Stepwise mutation of a minibinder against the acetylase RimI

The target was the ribosomal protein S18 acetylase RimI from Saccharopolyspora, with this sequence: MRSDLVLRPAAGSDASGMAEVWLRSFTAALPTVRRAHTDDEVRSWFAHVVVPHSECWVAEESGELLGLLVLDGPELDQLYLDPPHRGRGLGDQLVDLAKRRRPDGLELWTFQVNEPARRFYERHGFTAVEHTDGHRNEEREPDVRYVWRP

The starting design was a 68-residue minibinder: MRSIYELDFENQPARDLAESVFSRQHPDIYEKYGPFSELSPDDIRRAMLEAAERDPGFFGLGFDGVQQ

This is the structural model for those sequences.
């Protein structure tokens, strides 16, 4: 059976769906991290900042958004999968796409408590280069800087 | 475009987003300057710089990457 899965550039009309994927994914992965932004601020951020000003991609199947990728220069700014669609290799496909779009390298932040994300990026050749105590981020949550070089 | 400092405050949705974040996180400075609808973009940036000097973690719109 053939998959309808498509990785495509996001359009302005995707911003709402991307925000909902973000909100569900954050809640599922990071229940102990206090969010610095309200749900409506996240929605406005995607609609008026992220999608208009960054290179954005979505994973879509049968009209449903399953995941998102946001690139900003060398920064892998956001990579989120809708929780019901994890375990399908979508993350692998999105990070491979990110590397193709940024062949000179990628950098990202993720929270130290997010062990699944850390294992995922390390598996994809990212190396941890800095651990913080979180006092310089809005969530005040310890994070880690990862770097990938081709 | 990683910070509310970089928003186009002549764009009303961007200004409203910045005001929502700022008024909640730094209400005392917000009260000093007043509603963003009554401020120039330069005055909005000045208020935000005042907040950033007191709060090194203030980026307004920072979302660390998260992946499941």
């Amino acid at each position: 059976m053939r998959s309808d899965l498509v990785l495509r550039p996001a359009a302005g009309s995707d911003a709402s769906g991307m925000a909902e994927v973000w909100l569900r994914s954050f809640t599922a992965a990071l229940p102990t991290v206090r969010r610095a932004h309200t749900d409506d601020e996240v929605r406005s951020w995607f609609a008026h900042v992220v999608v208009p000003h960054s290179e954005c991609w979505v994973a879509e199947e049968s009209g449903e958004l399953l995941g998102l990728l946001v690139l900003d220069g060398p920064e892998l700014d956001q990579l989120y999968l809708d929780p019901p669609h994890r375990g399908r290799g979508l993350g692998d496909q999105l990070v491979d796409l990110a590397k193709r779009r940024r062949p000179d390298g990628l950098e990202l932040w993720t929270f130290q408590v997010n062990e699944p994300a850390r294992r995922f990026y390390e598996r994809h050749g990212f190396t941890a280069v800095e651990h913080t105590d979180g006092h310089r981020n809005e969530e005040r949550e310890p994070d880690v800087r990862y770097v990938w070089r081709p | 475009m990683r910070s509310i400092y970089e928003l186009d405050f002549e764009n009303q949705p961007a200004r409203d987003l910045a005001e929502s974040v700022f008024s909640r996180q730094h209400p005392d400075i917000y009260e000093k300057y007043g509603p963003f609808s009554e401020l120039s973009p330069d005055d909005i940036r000045r208020a935000m710089l005042e907040a950033a000097e007191r709060d090194p973690g203030f980026f307004g719109l920072g979302f660390d990457g998260v992946q499941q």

The structures were computed rather than measured, and each effect on binding is a prediction from how the modelled interface was rated.

The first step combined two loop mutations, P56R and Q68T. The binder's P56 had only grazed target R136, while its terminal Q68 lay against target R86. Predicted binding was improved, and the variant became the incumbent, the design on which later mutations were made and against which they were compared. The binder shifted position. R56 rested on target W109, formed a salt bridge with D143 and shared a backbone hydrogen bond with R136, while T68 met target F120 and hydrogen-bonded to R123. Arginine plausibly suited an aromatic surface beside an acidic residue, although the credit could not be divided between the mutations.

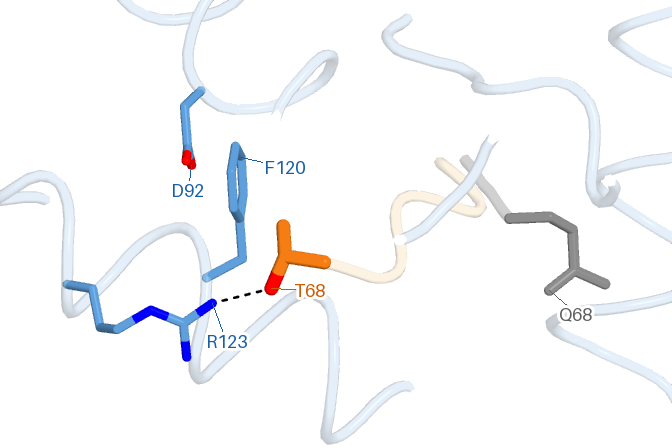
Q68T with target D92, F120 and R123, the old binder overlaid on the new placement; the old side chain is gray, the new one orange and target residues blue. The close-ups each come from a single predicted structure, whose polar contacts are dashed; only those that persist from model to model count as bonds in the text.

The second step, V21R, replaced a valine in the binder's first helix that touched target H37. It was predicted to be severely damaging. The variant could not be placed on the target with confidence, so its contacts were unknown. A long, charged side chain may not have fitted where the small valine sat, even with the target's acidic E41 nearby.

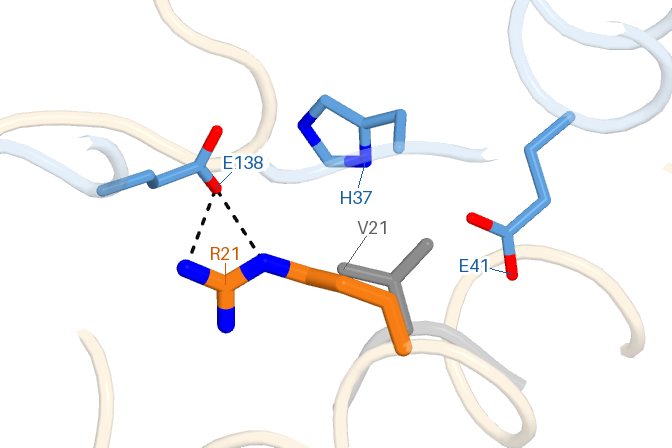
V21R with target H37, E41 and E138.

One turn earlier in that helix, L17 lay against target E41, S44 and W45, and the third step made L17R. Predicted binding was greatly reduced, and no reliable arrangement of the complex emerged. Leucine probably supplied a compact nonpolar surface against the tryptophan and its neighbours, which arginine could not reproduce.

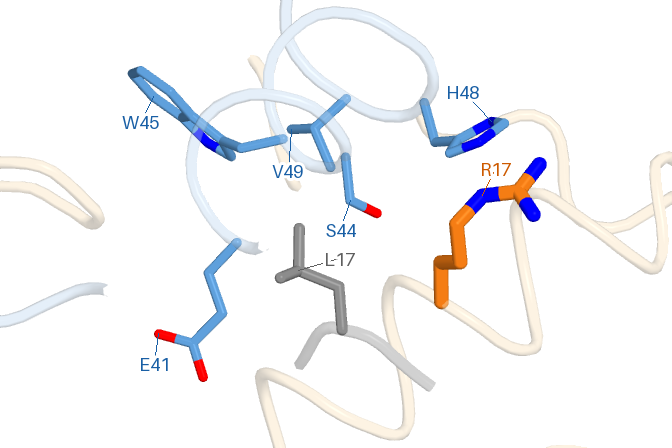
L17R with target E41, S44, W45, H48 and V49.

In the fourth step, Q67N shortened a side chain in the binder's tail that touched and hydrogen-bonded to target R86. The mutation was predicted to be tolerated, and the incumbent stood. N67 instead made a backbone hydrogen bond with target L79, while binder F59 lost contact with target V42. The exchange appeared roughly even, suggesting that the link to R86 was replaceable.

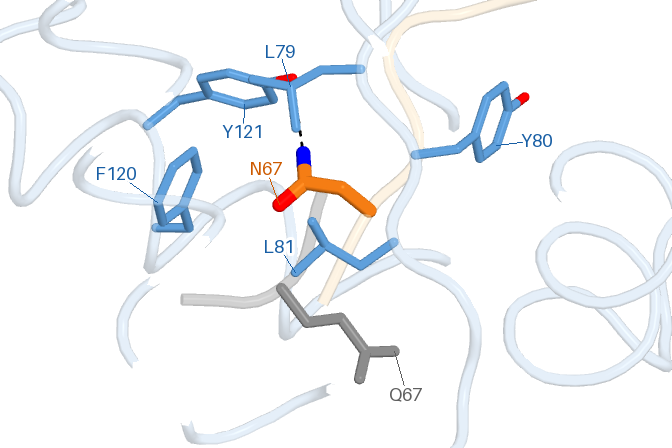
Q67N with target L79, Y80, L81, F120 and Y121, the old binder overlaid on the new placement.

The fifth step was Q25L, at the end of the first helix, where the glutamine touched target E138 and hydrogen-bonded to it. This was predicted to be advantageous and was carried forward. L25 stayed against E138 without the hydrogen bond. Binder L7 and S20 gained contact with target H53 and E41, respectively, whereas binder A52 and F59 lost their links to target R136 and V42. Leucine favors helices and can rest on the aliphatic part of a glutamate, so better seating of the helix may have outweighed the losses.

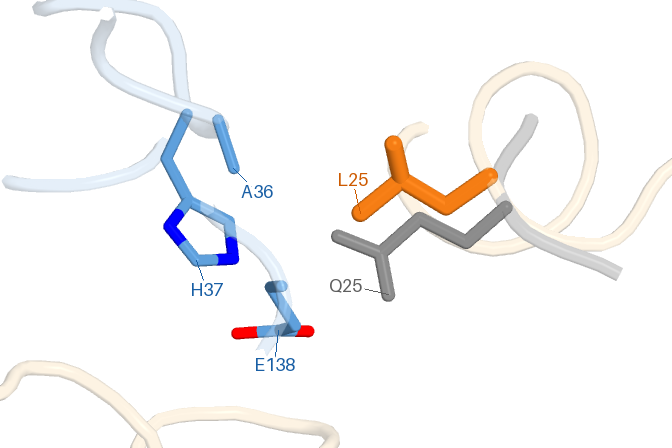
Q25L with target A36, H37 and E138.

The sixth step, M48L, altered a residue in the binder's third helix that had no persistent contact with the target. Predicted binding was essentially unchanged, and the mutation was not retained. Leucine made no lasting contact either, and binder S20 eased away from target E41. A conservative nonpolar exchange outside the interface presumably had little to act on.

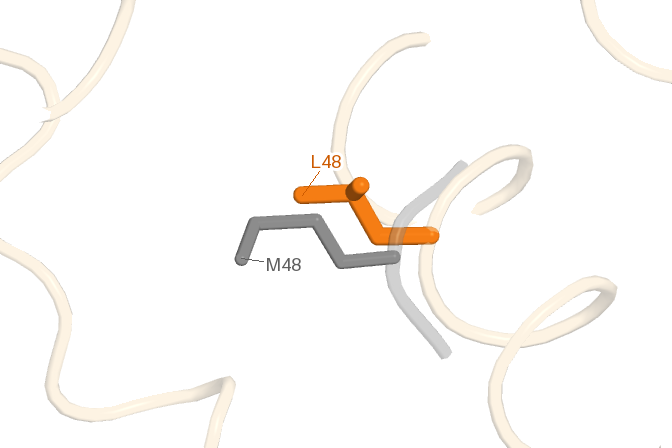
M48L, with no target residue near enough to be drawn.

The seventh step paired L17Y with F58L. Binder L17 still lay on target E41, S44 and W45, and the loop residue F58 brushed target E138. Together they were predicted to be highly damaging, leaving no dependable model of the complex. Tyrosine may have been too bulky for the leucine's site, in keeping with the result for arginine, but the loss of the ring at position 58 could also have contributed.

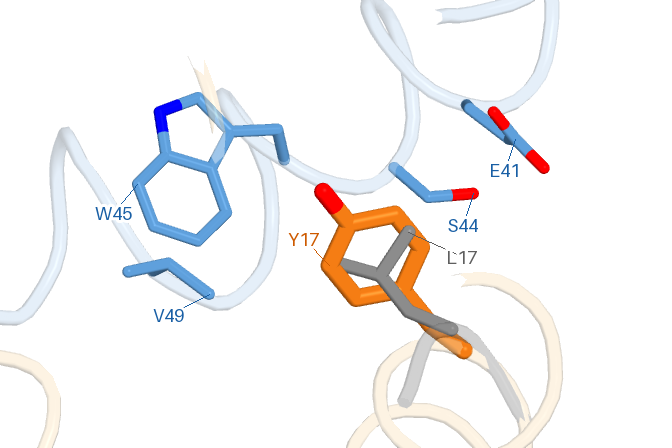
L17Y with target E41, S44, W45 and V49.

F63Y and D64N formed the eighth step. In the binder's tail, F63 touched target H37 and W45, and D64 lay on target W109, T110 and F111, close to the like charge of D143. The pair was predicted to be tolerated and did not displace the incumbent. The tail rearranged, with Y63 taking over the W109 to F111 surface, touching N137 and hydrogen-bonding to D143 and, through its backbone, Y80. N64 formed hydrogen bonds with target N114 and Y121. Removing the charge repulsion brought no net gain, perhaps because the new contacts merely replaced the old.

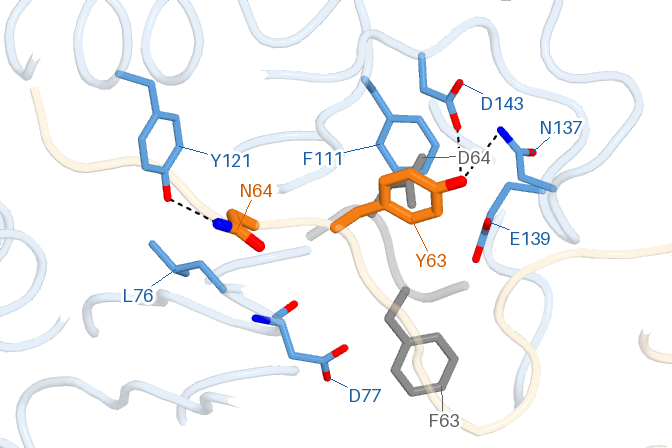
F63Y and D64N with target L76, D77, F111, Y121, N137, E139 and D143, the old binder overlaid on the new placement.

The ninth step, R54D, reversed a charge in the third helix, where the arginine made only marginal contact with target R136. Predicted binding was sharply reduced. The binder moved, D54 scarcely reached target H135, and binder L7 and S20 lost contact with target H53 and E41. These contacts did not readily explain so large an effect. Added negative charge near a target loop containing E138 and E139 was one possible cause.

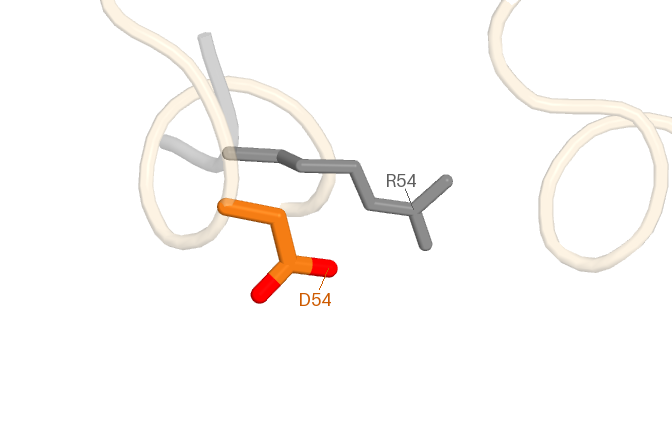
R54D, with no target residue near enough to be drawn.

In the tenth step, F59N replaced a binder loop residue that rested on target V49. It was predicted to be damaging. N59 only skimmed target D77, and binder S20 again lost close contact with target E41, although binder D55 and F58 gained links to target R136 and E138. A small polar amide was probably a poor substitute for a ring covering nonpolar surface.

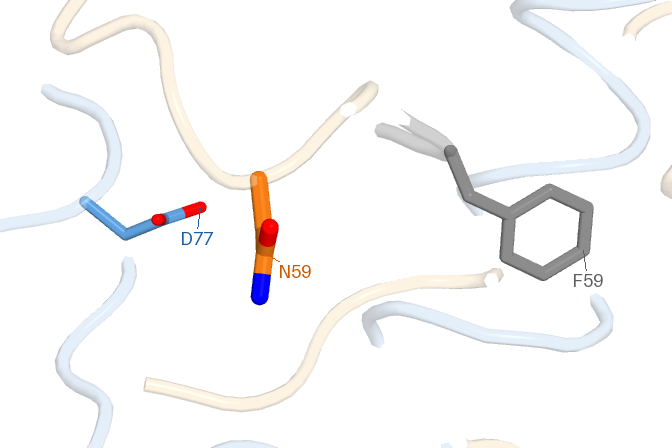
F59N with target D77, the old binder overlaid on the new placement.

The eleventh step introduced S20H and L25K into the first helix. Binder S20 had touched and hydrogen-bonded to target E41, and L25 had rested on target E138. Predicted binding was heavily reduced, and the binder's placement became uncertain. Histidine may have crowded the serine's site, or lysine may have undone the benefit of leucine, but the two effects could not be separated.

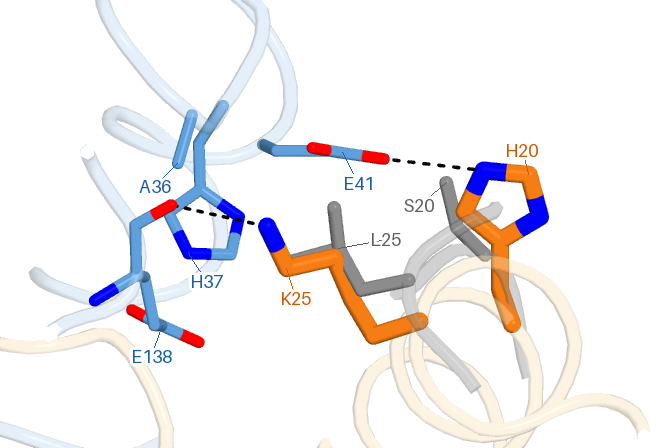
L25K and S20H with target A36, H37, E41 and E138.

L17H and V66A came together in the twelfth step. Binder L17 contacted target E41, S44 and W45, while V66 in the tail sat against target L79 and Y121. The combination was predicted to be very damaging and yielded no trustworthy bound structure. Histidine, like arginine and tyrosine, was more polar than the leucine it replaced, and alanine would have covered less of a hydrophobic patch than valine. Either could have been responsible.

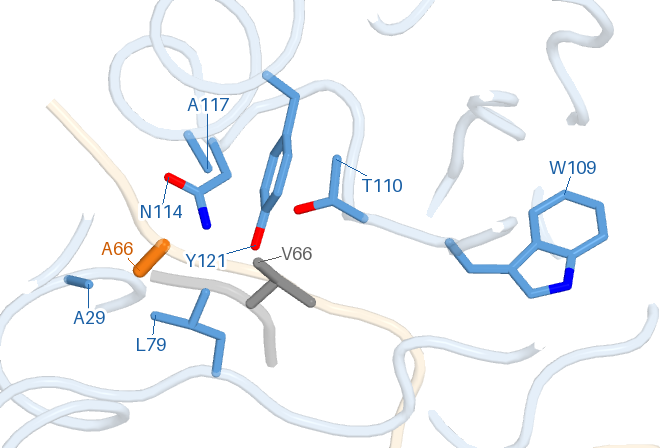
V66A with target A29, L79, W109, T110, N114, A117 and Y121, the variant overlaid on the earlier design's placement.

The thirteenth step combined E6Y and E53K. Binder E6, in the N-terminal loop, lightly touched target H53, and binder E53, in the third helix, made a backbone hydrogen bond to target R136. Predicted binding was reduced. Y6 reached target V49 and hydrogen-bonded to D72, but K53 only grazed R136, and binder L7 and S20 lost contact with target H53 and E41. The tyrosine may have disturbed its neighbour, or the lysine may have been repelled by R136.

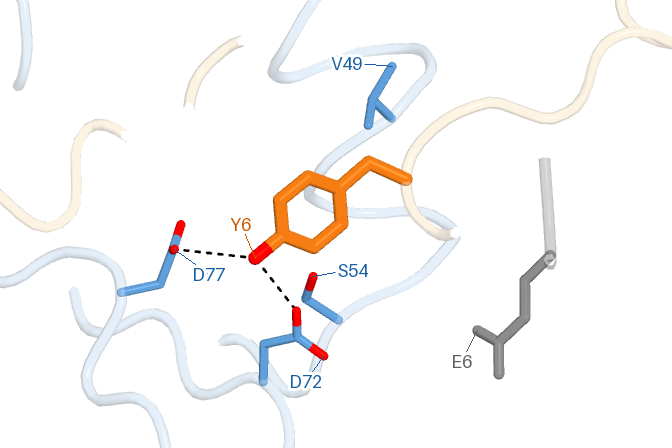
E6Y with target V49, S54, D72 and D77, the old binder overlaid on the new placement.

The fourteenth step, D55L, replaced a binder loop residue that formed a salt bridge with target R140. The mutation was predicted to be tolerated and was not kept. L55 lay against target R136 and E138, while binder T68 lost contact with target F120. The salt bridge thus seemed dispensable, with nonpolar contact perhaps compensating for it.

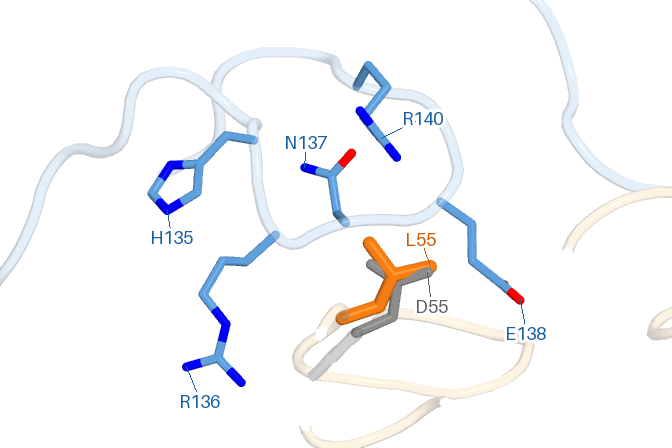
D55L with target H135, R136, N137, E138 and R140.

The fifteenth step made H26Y just beyond the first helix, where the histidine had no consistent target contact. Predicted binding was improved, and this variant became the incumbent. Y26 formed a hydrogen bond with target E138. The longer side chain and its hydroxyl probably let it reach a carboxylate that histidine had not engaged, without disturbing other contacts.

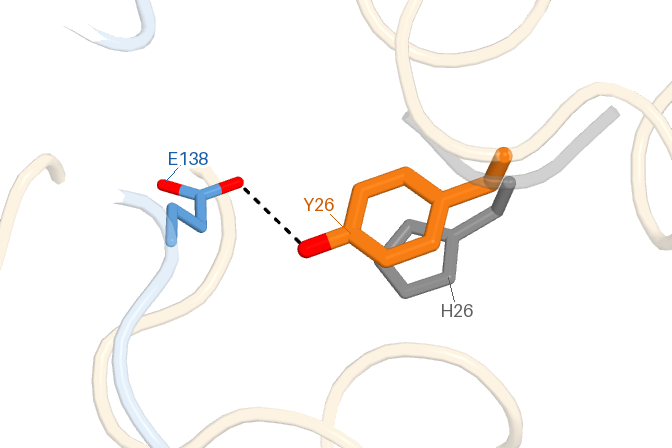
H26Y with target E138.

R56S and F59Q made up the sixteenth step. Binder R56 had engaged target W109, R136 and D143, whereas F59 now only brushed target W45, V49 and E138. The pair was predicted to be strongly damaging. S56 barely reached target H135 and R136, Q59 barely reached R136 and E138, and binder Y26 lost its hydrogen bond. Losing the arginine's salt bridge and tryptophan contact was a likely cause, but a polar residue at position 59 had already been unfavorable alone.

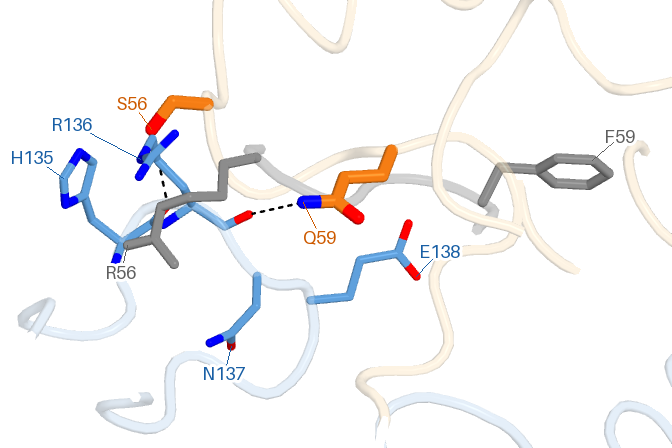
R56S and F59Q with target H135, R136, N137 and E138, the old binder overlaid on the new placement.

The seventeenth step joined A14L to Q67N. Binder A14, in the first helix, had no stable target contact, while Q67 now touched target Y80 and R86 and hydrogen-bonded to N114 and the backbone of L79. These mutations were predicted to be advantageous and were retained. L14 lightly met target H48 and V49. N67 kept the L79 and Y80 contacts and hydrogen-bonded to the side chain and backbone of target S25, and binder R2 gained a hydrogen bond to target S54. Because Q67N alone had been neutral in an earlier background, the gain could have reflected the added leucine, the new setting of the asparagine, or both.

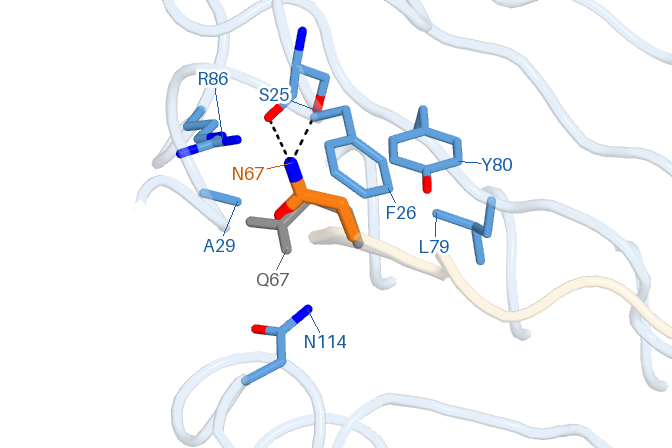
Q67N with target S25, F26, A29, L79, Y80, R86 and N114.

The best design overall carried A14L, Q25L, H26Y, P56R, Q67N and Q68T. Its interface was modelled with confidence, and predicted binding was greatly improved over the start. Its sequence was: MRSIYELDFENQPLRDLAESVFSRLYPDIYEKYGPFSELSPDDIRRAMLEAAERDRGFFGLGFDGVNT

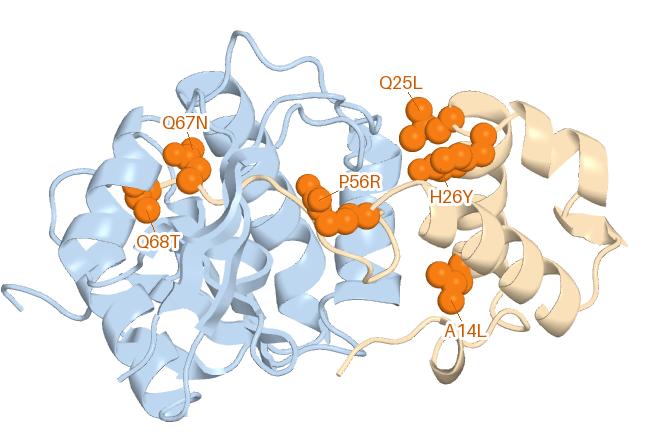
The whole final complex, with the target pale blue, the binder pale orange and side chains that differ from the start as orange spheres.

Taken together, the predictions favored a binder whose first helix presented compact side chains to the target around H37, E41 and W45: leucine at position 17, valine at 21 and, less certainly, serine at 20. Leucine at 25 and a tyrosine at 26 donating a hydrogen bond to target E138 each helped. In the later loop, the favored designs had arginine at 56 against target W109 and D143, and phenylalanine at 59 near target V49. Their tails placed valine at 66 on target L79 and Y121, asparagine at 67 by S25 and threonine at 68 on F120, although no step isolated a benefit from these residues. Positions 48, 55, 63 and 64 accepted the substitutions tried. The predictions argued against larger or more polar replacements for L17, arginine at 21, aspartate at 54 and polar amides at 59.